User: The target is a NusG-like N-terminal domain-containing protein from Bacteroidota, and the starting design is a 72-residue minibinder.

Target sequence: MNHKWFALYTKSRTEKKVYTELVEKGITTYLPLEKKLKQWSDRKKWVEEPFIRSYIFVNIDVSNMDQALNTPGVVKVVRFEGKPAPVQEKQIDIIKSILNSKEEYEVCSETFAPGEKVRVEEGLLKGLEGELVYHLNKYKVLVRIESINQNILIRINPSNLKKV

Starting design: QLTDKESVKLFGKQFNGMMDFIRENGGPSEEDKPFLKFGIDNLEKQIAKVKDPEARAKYEKYLKQAREMLAQ

A model of the two together, with the target as the first chain:
């Protein structure tokens, strides 16, 4: 058995339902969720929303891919040159680290020119590598998730960065 | 994969926006200075590897602007 991570594209707003059904099939599944404090009536409520909308990650042998693809709400598996494209374990770990970091972040699919390669030297994201960019009037570290054409932008003080 | 022309166009949009913001605030702040230094290093790397002469000329113009901004 040769289990690897793959990204599945799902219908919008079905990510949690797809997660539940994949897990019930015995498929190792990771749905990155961010906690957001939402105003509800006269109080605030914590909700969990997909960190990267319409994407869910599965760890499976490619021979079992049809079982994942047959799940309601799953549209396709991300492919490279016609074949399902594995996602590196370290990219899954990076997403987990960012979600645990308490740093301000956002996800986007904008195209960016190369920035200076830098590494975070302090804090919960110490050791994270990315590219230093200026975006929406803020200095940010860009982490590219090339398999799904998504970028994570993390607001970090440039004084906490070192050249790689 | 970006071409040299696409890369310099995207860089220029970001760079010009940053430079306009710094100018509107009367010069680089202490937060702006480290970013300008990283930007100069990045520009030197792009100039060294870019093959398109028009893209290189634009990067060289941006590098001059970044150095002048940091020097004031």
């Amino acid at each position: 058995m040769n289990h690897k991570w793959f990204a599945l594209y799902t219908k919008s707003r079905t990510e949690k339902k797809v997660y539940t059904e994949l897990v019930e099939k015995g498929i190792t599944t990771y749905l990155p969720l961010e906690k957001k404090l939402k105003q509800w009536s006269d109080r605030k409520k914590w909700v969990e929303e997909p960190f990267i909308r319409s994407y869910i990650f599965v760890n499976i042998d490619v021979s079992n891919m049809d079982q994942a693809l047959n799940t309601p709400g799953v549209v396709k598996v991300v492919r490279f040159e016609g074949k399902p494209a594995p996602v590196q374990e370290k990219q899954i770990d990076i997403i987990k680290s960012i979600l645990n970091s308490k740093e301000e972040y956002e996800v986007c699919s904008e195209t960016f020119a190369p920035g200076e390669k830098v590494r975070v030297e302090e804090g919960l994201l110490k050791g994270l590598e990315g590219e230093l960019v200026y975006h929406l009037n803020k200095y940010k570290v860009l982490v590219r998730i090339e398999s799904i054409n998504q970028n994570i932008l993390i607001r970090i003080n440039p004084s906490n960065l070192k050249k790689v | 994969q970006l071409t040299d022309k696409e890369s310099v166009k995207l860089f220029g949009k970001q760079f010009n926006g940053m430079m306009d913001f710094i100018r509107e605030n009367g010069g680089p702040s202490e937060e702006d200075k480290p970013f300008l230094k990283f930007g100069i290093d990045n520009l030197e790397k792009q100039i060294a590897k870019v093959k398109d002469p028009e893209a290189r000329a634009k990067y060289e113009k941006y590098l001059k602007q970044a150095r002048e901004m940091l020097a004031q």

How does the binder sit?

Advisor: Two helices lie against the target's strands and loops. On the first, L10, Q14 and M18 cover target T111, A113, V133, Y134 and Y139. On the second, F35 and F38 meet target L132, while D41, N42 and K45 gather around target E116. All structures and effects here come from comparing computationally predicted interfaces, and none is measured.

User: The first candidate changes binder F to Y at position 38. What happens?

Advisor: F38 rests against target E116, V118, L132, L161 and K163. With tyrosine, computed binding goes down. The new residue hydrogen-bonds to the L161 backbone, which may not repay the cost of burying a hydroxyl. The parent sequence, meaning the best design so far, stays unchanged.

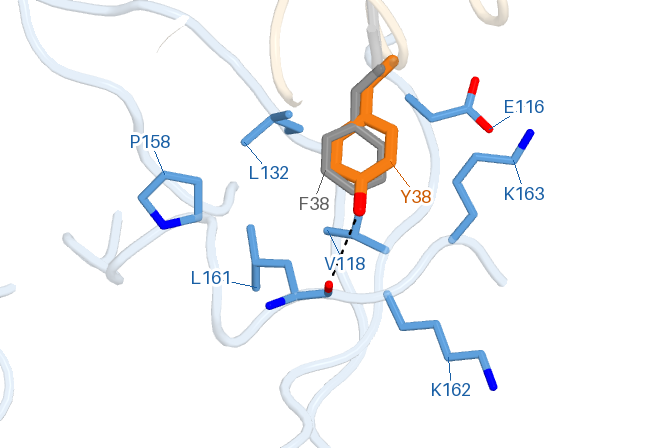
F to Y at position 38 near target V118, L132 and L161, with the old side chain gray, the new orange and target residues blue. Here and below, any dashes link polar atoms that lie close in one sampled model; the description keeps to bonds found in a majority of the models.

User: What about S to L at position 7, M to P at 18 and N to H at 42?

Advisor: S7 grazes target A113 and P114, M18 contacts Y134 and Y139, and N42 hydrogen-bonds to the P114 and E116 backbones. The modelled interface deteriorates. P18 loses Y139 and H42 loses E116; either loss could contribute.

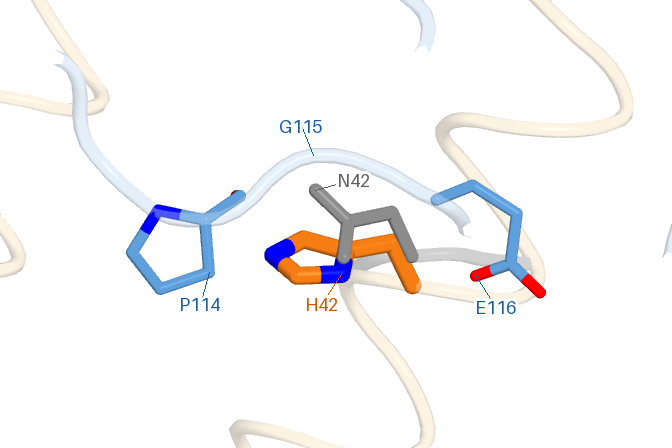
N to H at position 42, with target P114, G115 and E116.

User: And E to N at position 31, D to K at 41 and K to V at 45?

Advisor: E31 brushes target Y139 and P158, while D41 and K45 form salt bridges with K163 and E116, respectively. Computed binding goes down sharply, and no reliable placement emerges. Removing both charge pairs is a plausible cause.

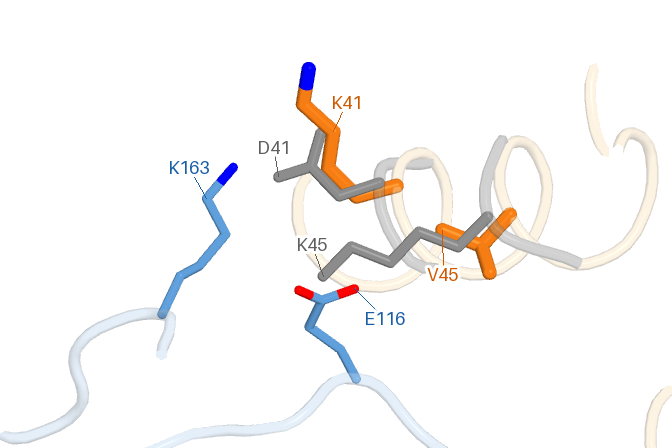
D to K at position 41 and K to V at 45, with target E116 and K163.

User: How does F to I at position 38 fare?

Advisor: It replaces the ring lying on target V118, L132 and L161. This candidate is predicted to bind far more weakly, with an uncertain orientation. A shorter, branched side chain probably cannot fill the same space.

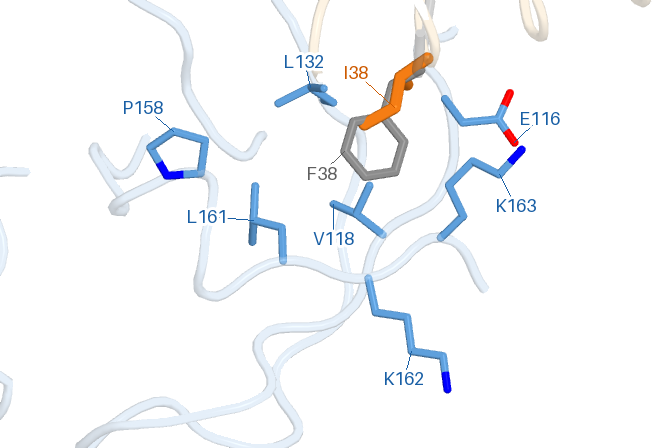
F to I at position 38, with target V118, L132 and L161.

User: Suppose Q to I at position 14 and F to M at 35 accompany F to Y at 38?

Advisor: Q14 touches target V133 and Y134, F35 touches L132 and Y139, and F38 covers the patch around V118. The modelled interface deteriorates severely, leaving no dependable pose. Tyrosine alone costs less, so the other substitutions probably add damage.

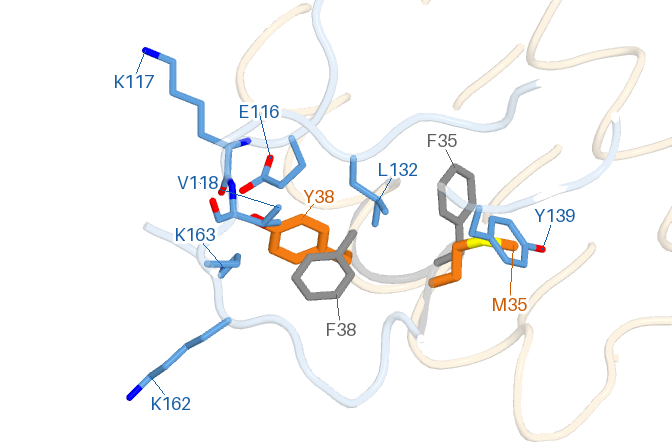
F to Y at position 38 and F to M at 35, overlaid on the parent pose near target V118, L132 and Y139.

User: What does G to Y at position 17 do?

Advisor: G17 only skims target Y134. Computed binding goes up, and Y17 enters the parent sequence. It also just skims Y134, so contacts do not explain the gain. Replacing flexible glycine might steady the helix.

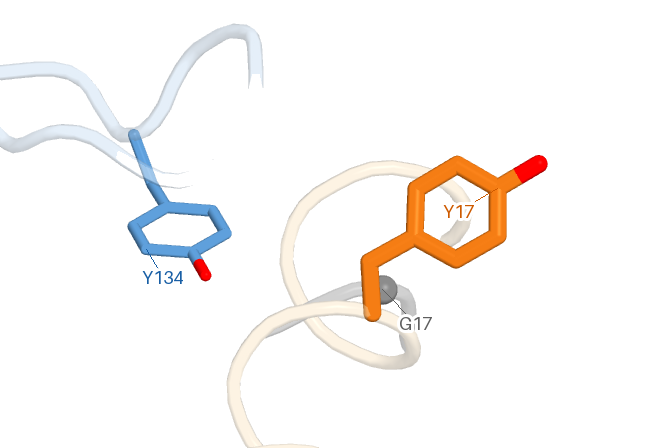
G to Y at position 17, beside target Y134.

User: Next, Q to R at position 14, Y to G at 17 and D to S at 41?

Advisor: Q14 and, faintly, Y17 touch target Y134. D41 pairs with K163 but lies near the similarly charged E116. The candidate is predicted to bind much more weakly and cannot be placed reliably. Undoing Y17 may account for part of this.

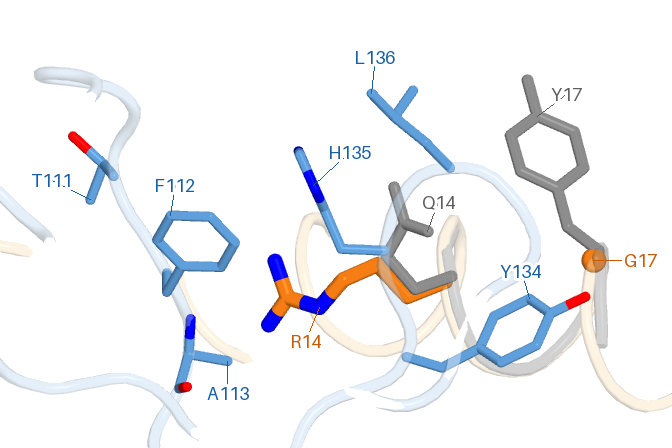
Q to R at position 14 and Y to G at 17, overlaid on the parent pose near target F112 and Y134.

User: What about N to R at position 42?

Advisor: N42 bonds to the target backbone at P114 and E116. Computed binding goes down steeply, with no clear docking arrangement. Arginine is probably too long for this close approach.

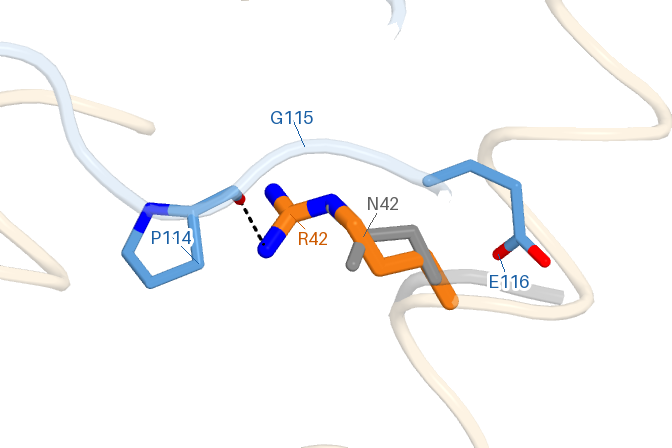
N to R at position 42, with target P114, G115 and E116.

User: And N to H at position 42 by itself?

Advisor: The same backbone bonds are involved, along with packing on target G115. The modelled interface deteriorates greatly. The binder adopts another pose, with H42 against target V23, suggesting that asparagine helps specify the original site.

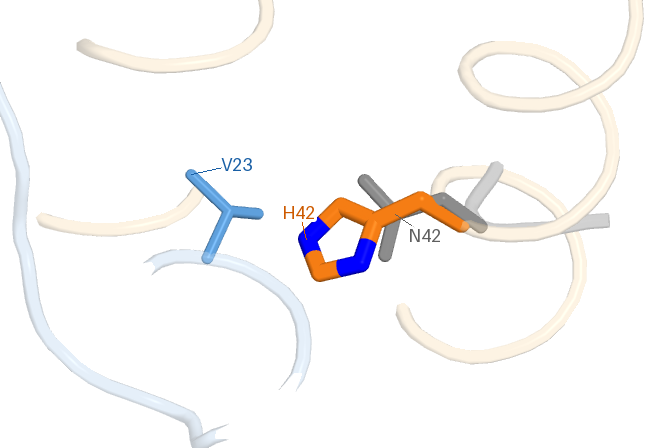
N to H at position 42 near target V23, with the parent binder overlaid on the candidate's pose.

User: How about F to M at position 35, N to Q at 42 and K to N at 45?

Advisor: F35 now spans target L132, V133, Y134, Y139 and P158, while N42 and K45 both engage E116. Computed binding goes down a long way, and the pose is unresolved. Disturbing aromatic and polar anchors together may be responsible.

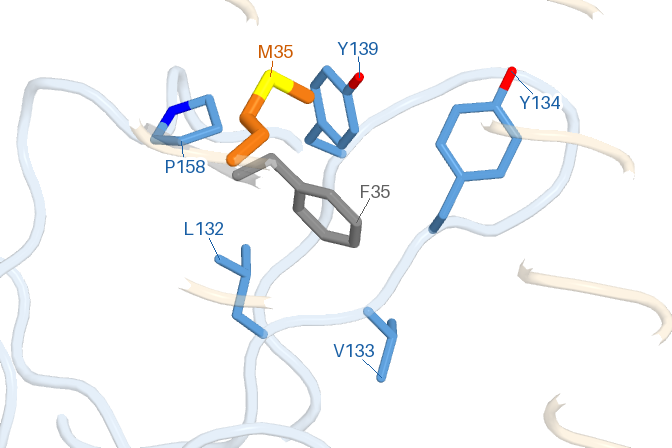
F to M at position 35, overlaid on the parent pose near target L132, Y134 and Y139.

User: What follows from L to M at position 10, Q to Y at 14 and I to V at 22?

Advisor: L10 meets target T111, Q14 meets Y134, and I22 scarcely reaches Y139. This candidate is predicted to bind far more weakly. Without a trustworthy pose, the cause remains unclear.

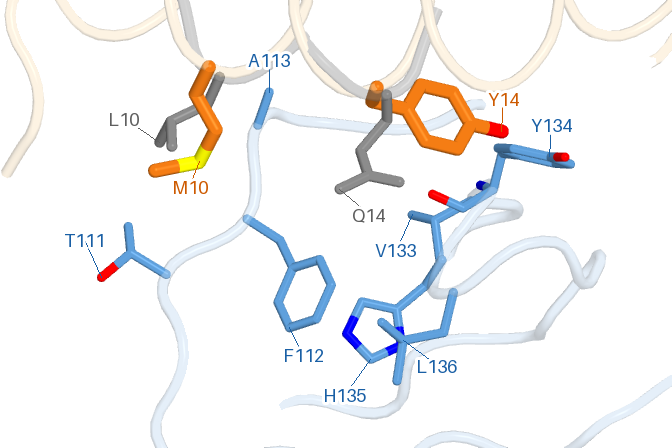
Q to Y at position 14 and L to M at 10, overlaid on the parent pose near target T111 and Y134.

User: And D to E at position 32, F to A at 38 and Q to Y at 46?

Advisor: D32 hydrogen-bonds to target Y139, F38 covers the V118 patch, and Q46 leans on P114. The modelled interface deteriorates drastically, with no settled placement. Losing the ring is a likely contributor, given the other substitutions at 38.

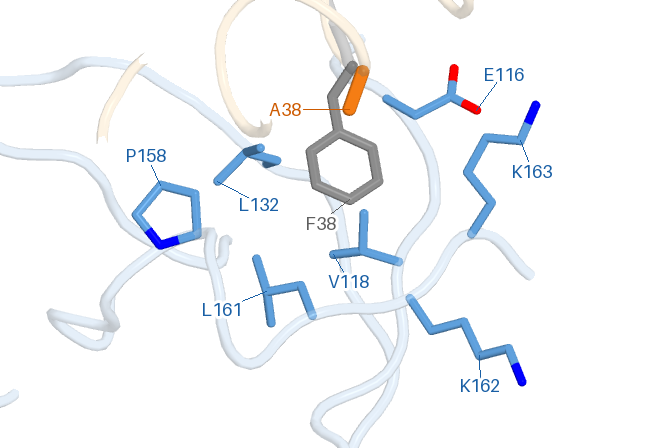
F to A at position 38, overlaid on the parent pose near target V118, L132 and L161.

User: What of L to I at position 2, E to I at 31 and F to A at 35?

Advisor: L2 contacts target T111, E31 contacts Y139 and P158, and F35 lies across L132 through Y134. Computed binding goes down heavily, leaving the pose uncertain. Alanine may leave a gap, though its effect is not isolated.

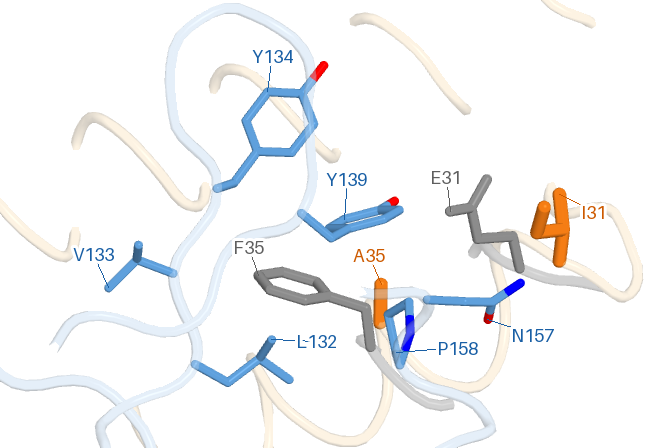
F to A at position 35 and E to I at 31, overlaid on the parent pose near target L132, Y139 and P158.

User: How does M to P at position 18 do alone?

Advisor: M18 sits against target Y134 and Y139. The candidate is predicted to bind much more weakly. P18 keeps only Y134, and neighbouring contacts shift. Proline lacks a backbone amide hydrogen and probably distorts the helix.

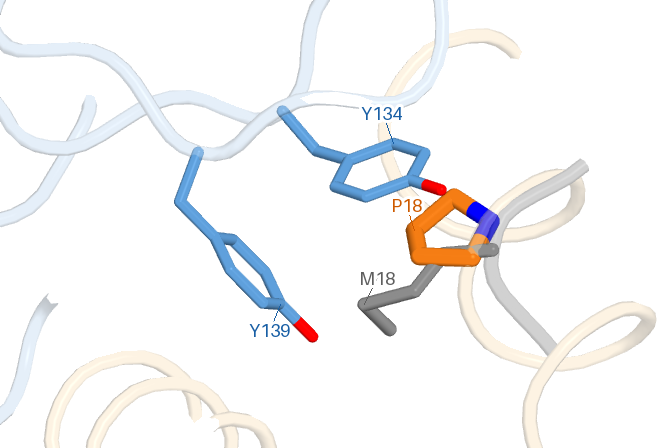
M to P at position 18, with target Y134 and Y139.

User: What about L to Y at position 10, P to I at 34 and D to S at 41?

Advisor: L10 touches target T111, P34 touches P158, and D41 lies by K163 and E116. The modelled interface improves, and all three substitutions join the parent sequence. Y10 keeps T111, I34 reaches both P158 and S159, and S41 hydrogen-bonds to E116 and K163. Broader packing and relief of charge repulsion could both help.

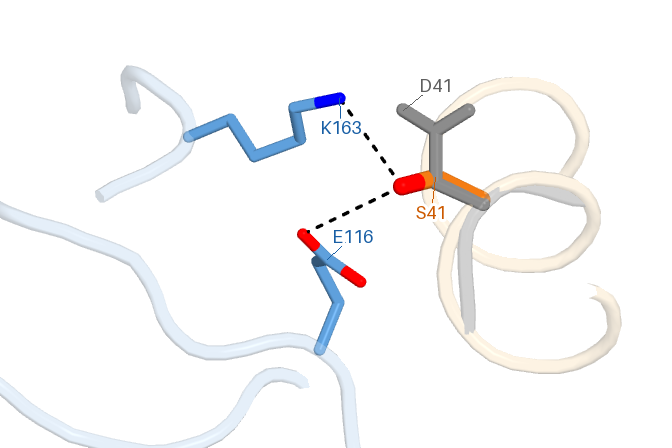
D to S at position 41, with target E116 and K163.

User: Then Y to F at position 17, F to I at 35 and S to V at 41?

Advisor: Y17 grazes target Y134, F35 covers L132 through Y134 plus Y139, and S41 bonds to E116 and K163. Computed binding goes down sharply, without a credible pose. Losing the ring at 35 or the hydroxyl at 41 may be why.

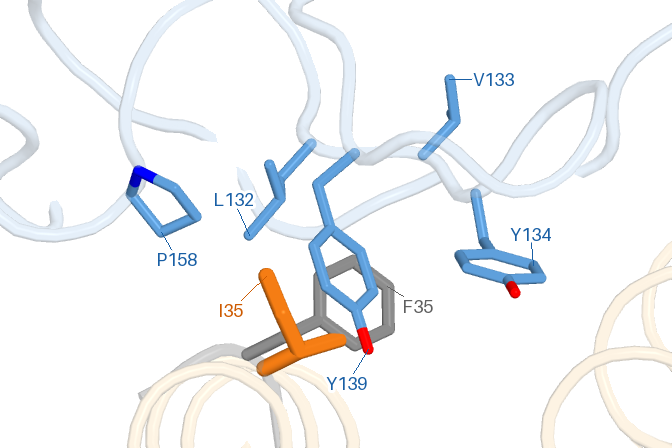
F to I at position 35, with target L132, Y134 and Y139.

User: What does N to D at position 42 do?

Advisor: N42 still holds the target backbone at P114 and E116. The modelled interface deteriorates severely. D42 keeps the E116 backbone bond but loses the P114 one. The likely problem is that aspartate's side chain cannot donate a hydrogen bond and puts negative charge beside E116.

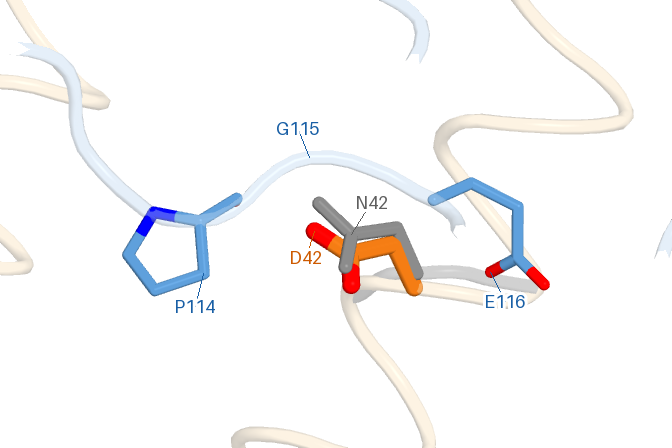
N to D at position 42, with target P114, G115 and E116.

User: And Y to L at position 10, Q to R at 14 and Y to G at 17?

Advisor: Y10 contacts target T111, while Q14 and Y17 hardly reach Y134. Computed binding is essentially unchanged, so the parent sequence stays. R14 gains a salt bridge to target E110 and packing on F112, perhaps offsetting the lost tyrosines. This candidate differs from the earlier R14 candidate only in having I34 instead of proline, suggesting that isoleucine matters considerably in this background.

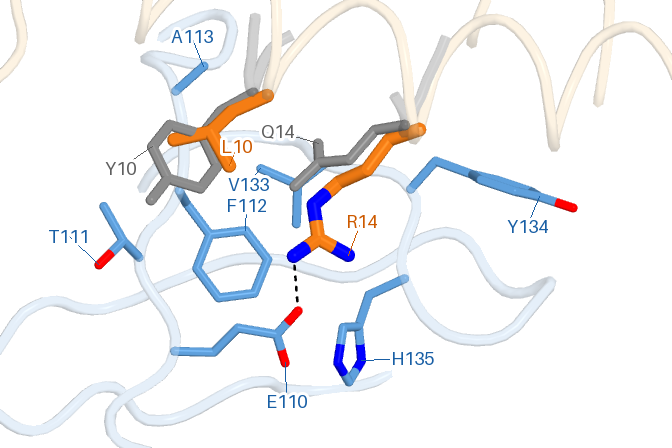
Q to R at position 14 and Y to L at 10, with target E110, T111 and F112.

User: How about Y to L at position 10, M to W at 18 and F to W at 38?

Advisor: Y10 meets target T111, M18 meets Y134 and Y139, and F38 occupies the V118 patch. The candidate is predicted to bind far more weakly. W38 keeps the same partners and W18 adds a hydrogen bond to Y139, but binder I34 loses P158 and S159. The bulkier rings may displace the second helix.

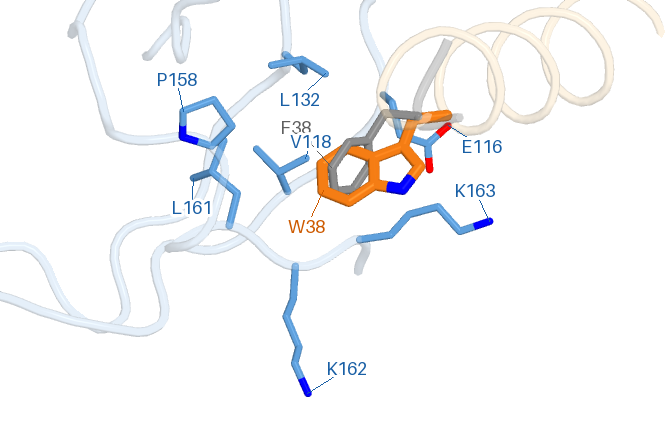
F to W at position 38, with target V118, L132 and L161.

User: Which design comes out best overall?

Advisor: It carries L to Y at position 10, G to Y at 17, P to I at 34 and D to S at 41. It is predicted to bind far more tightly than the start, with a confidently modelled interface.

Final design: QLTDKESVKYFGKQFNYMMDFIRENGGPSEEDKIFLKFGISNLEKQIAKVKDPEARAKYEKYLKQAREMLAQ

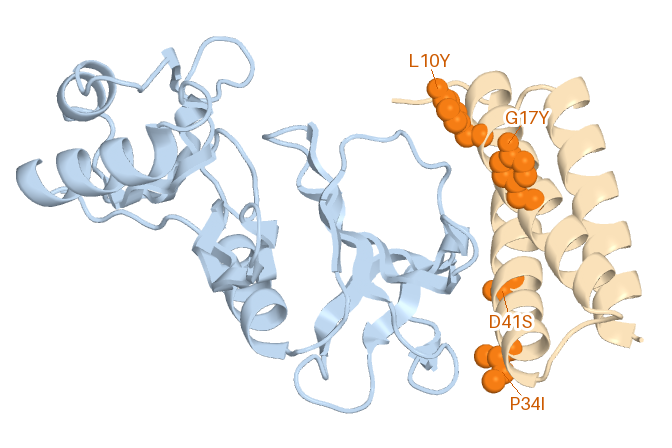
The final complex, with the target pale blue, the binder pale orange and side chains that differ from the start as orange spheres.

User: What does this target want from a binder?

Advisor: The predictions most clearly favor phenylalanine at 38, fitted against target V118, L132 and L161, and asparagine at 42, whose small neutral amide suits the backbone around P114. Every replacement tried alone at either position lowers computed binding.

On evidence from combined substitutions, they also favor an aromatic ring at 35, hydrophobic isoleucine at 34 against target P158 and S159, a small hydrogen-bonding residue at 41, and a positive charge at 45 facing target E116. Binder M18 and D32 engage target Y139. Tyrosine at 17 is favored over glycine, although positions 10, 14 and 17 allow some joint variation.

The predictions argue against proline at 18, charge or extra bulk at 42, and a branched or more polar side chain at 38. Extra hydrogen bonds do not guarantee better computed binding when they come with changes to these anchors.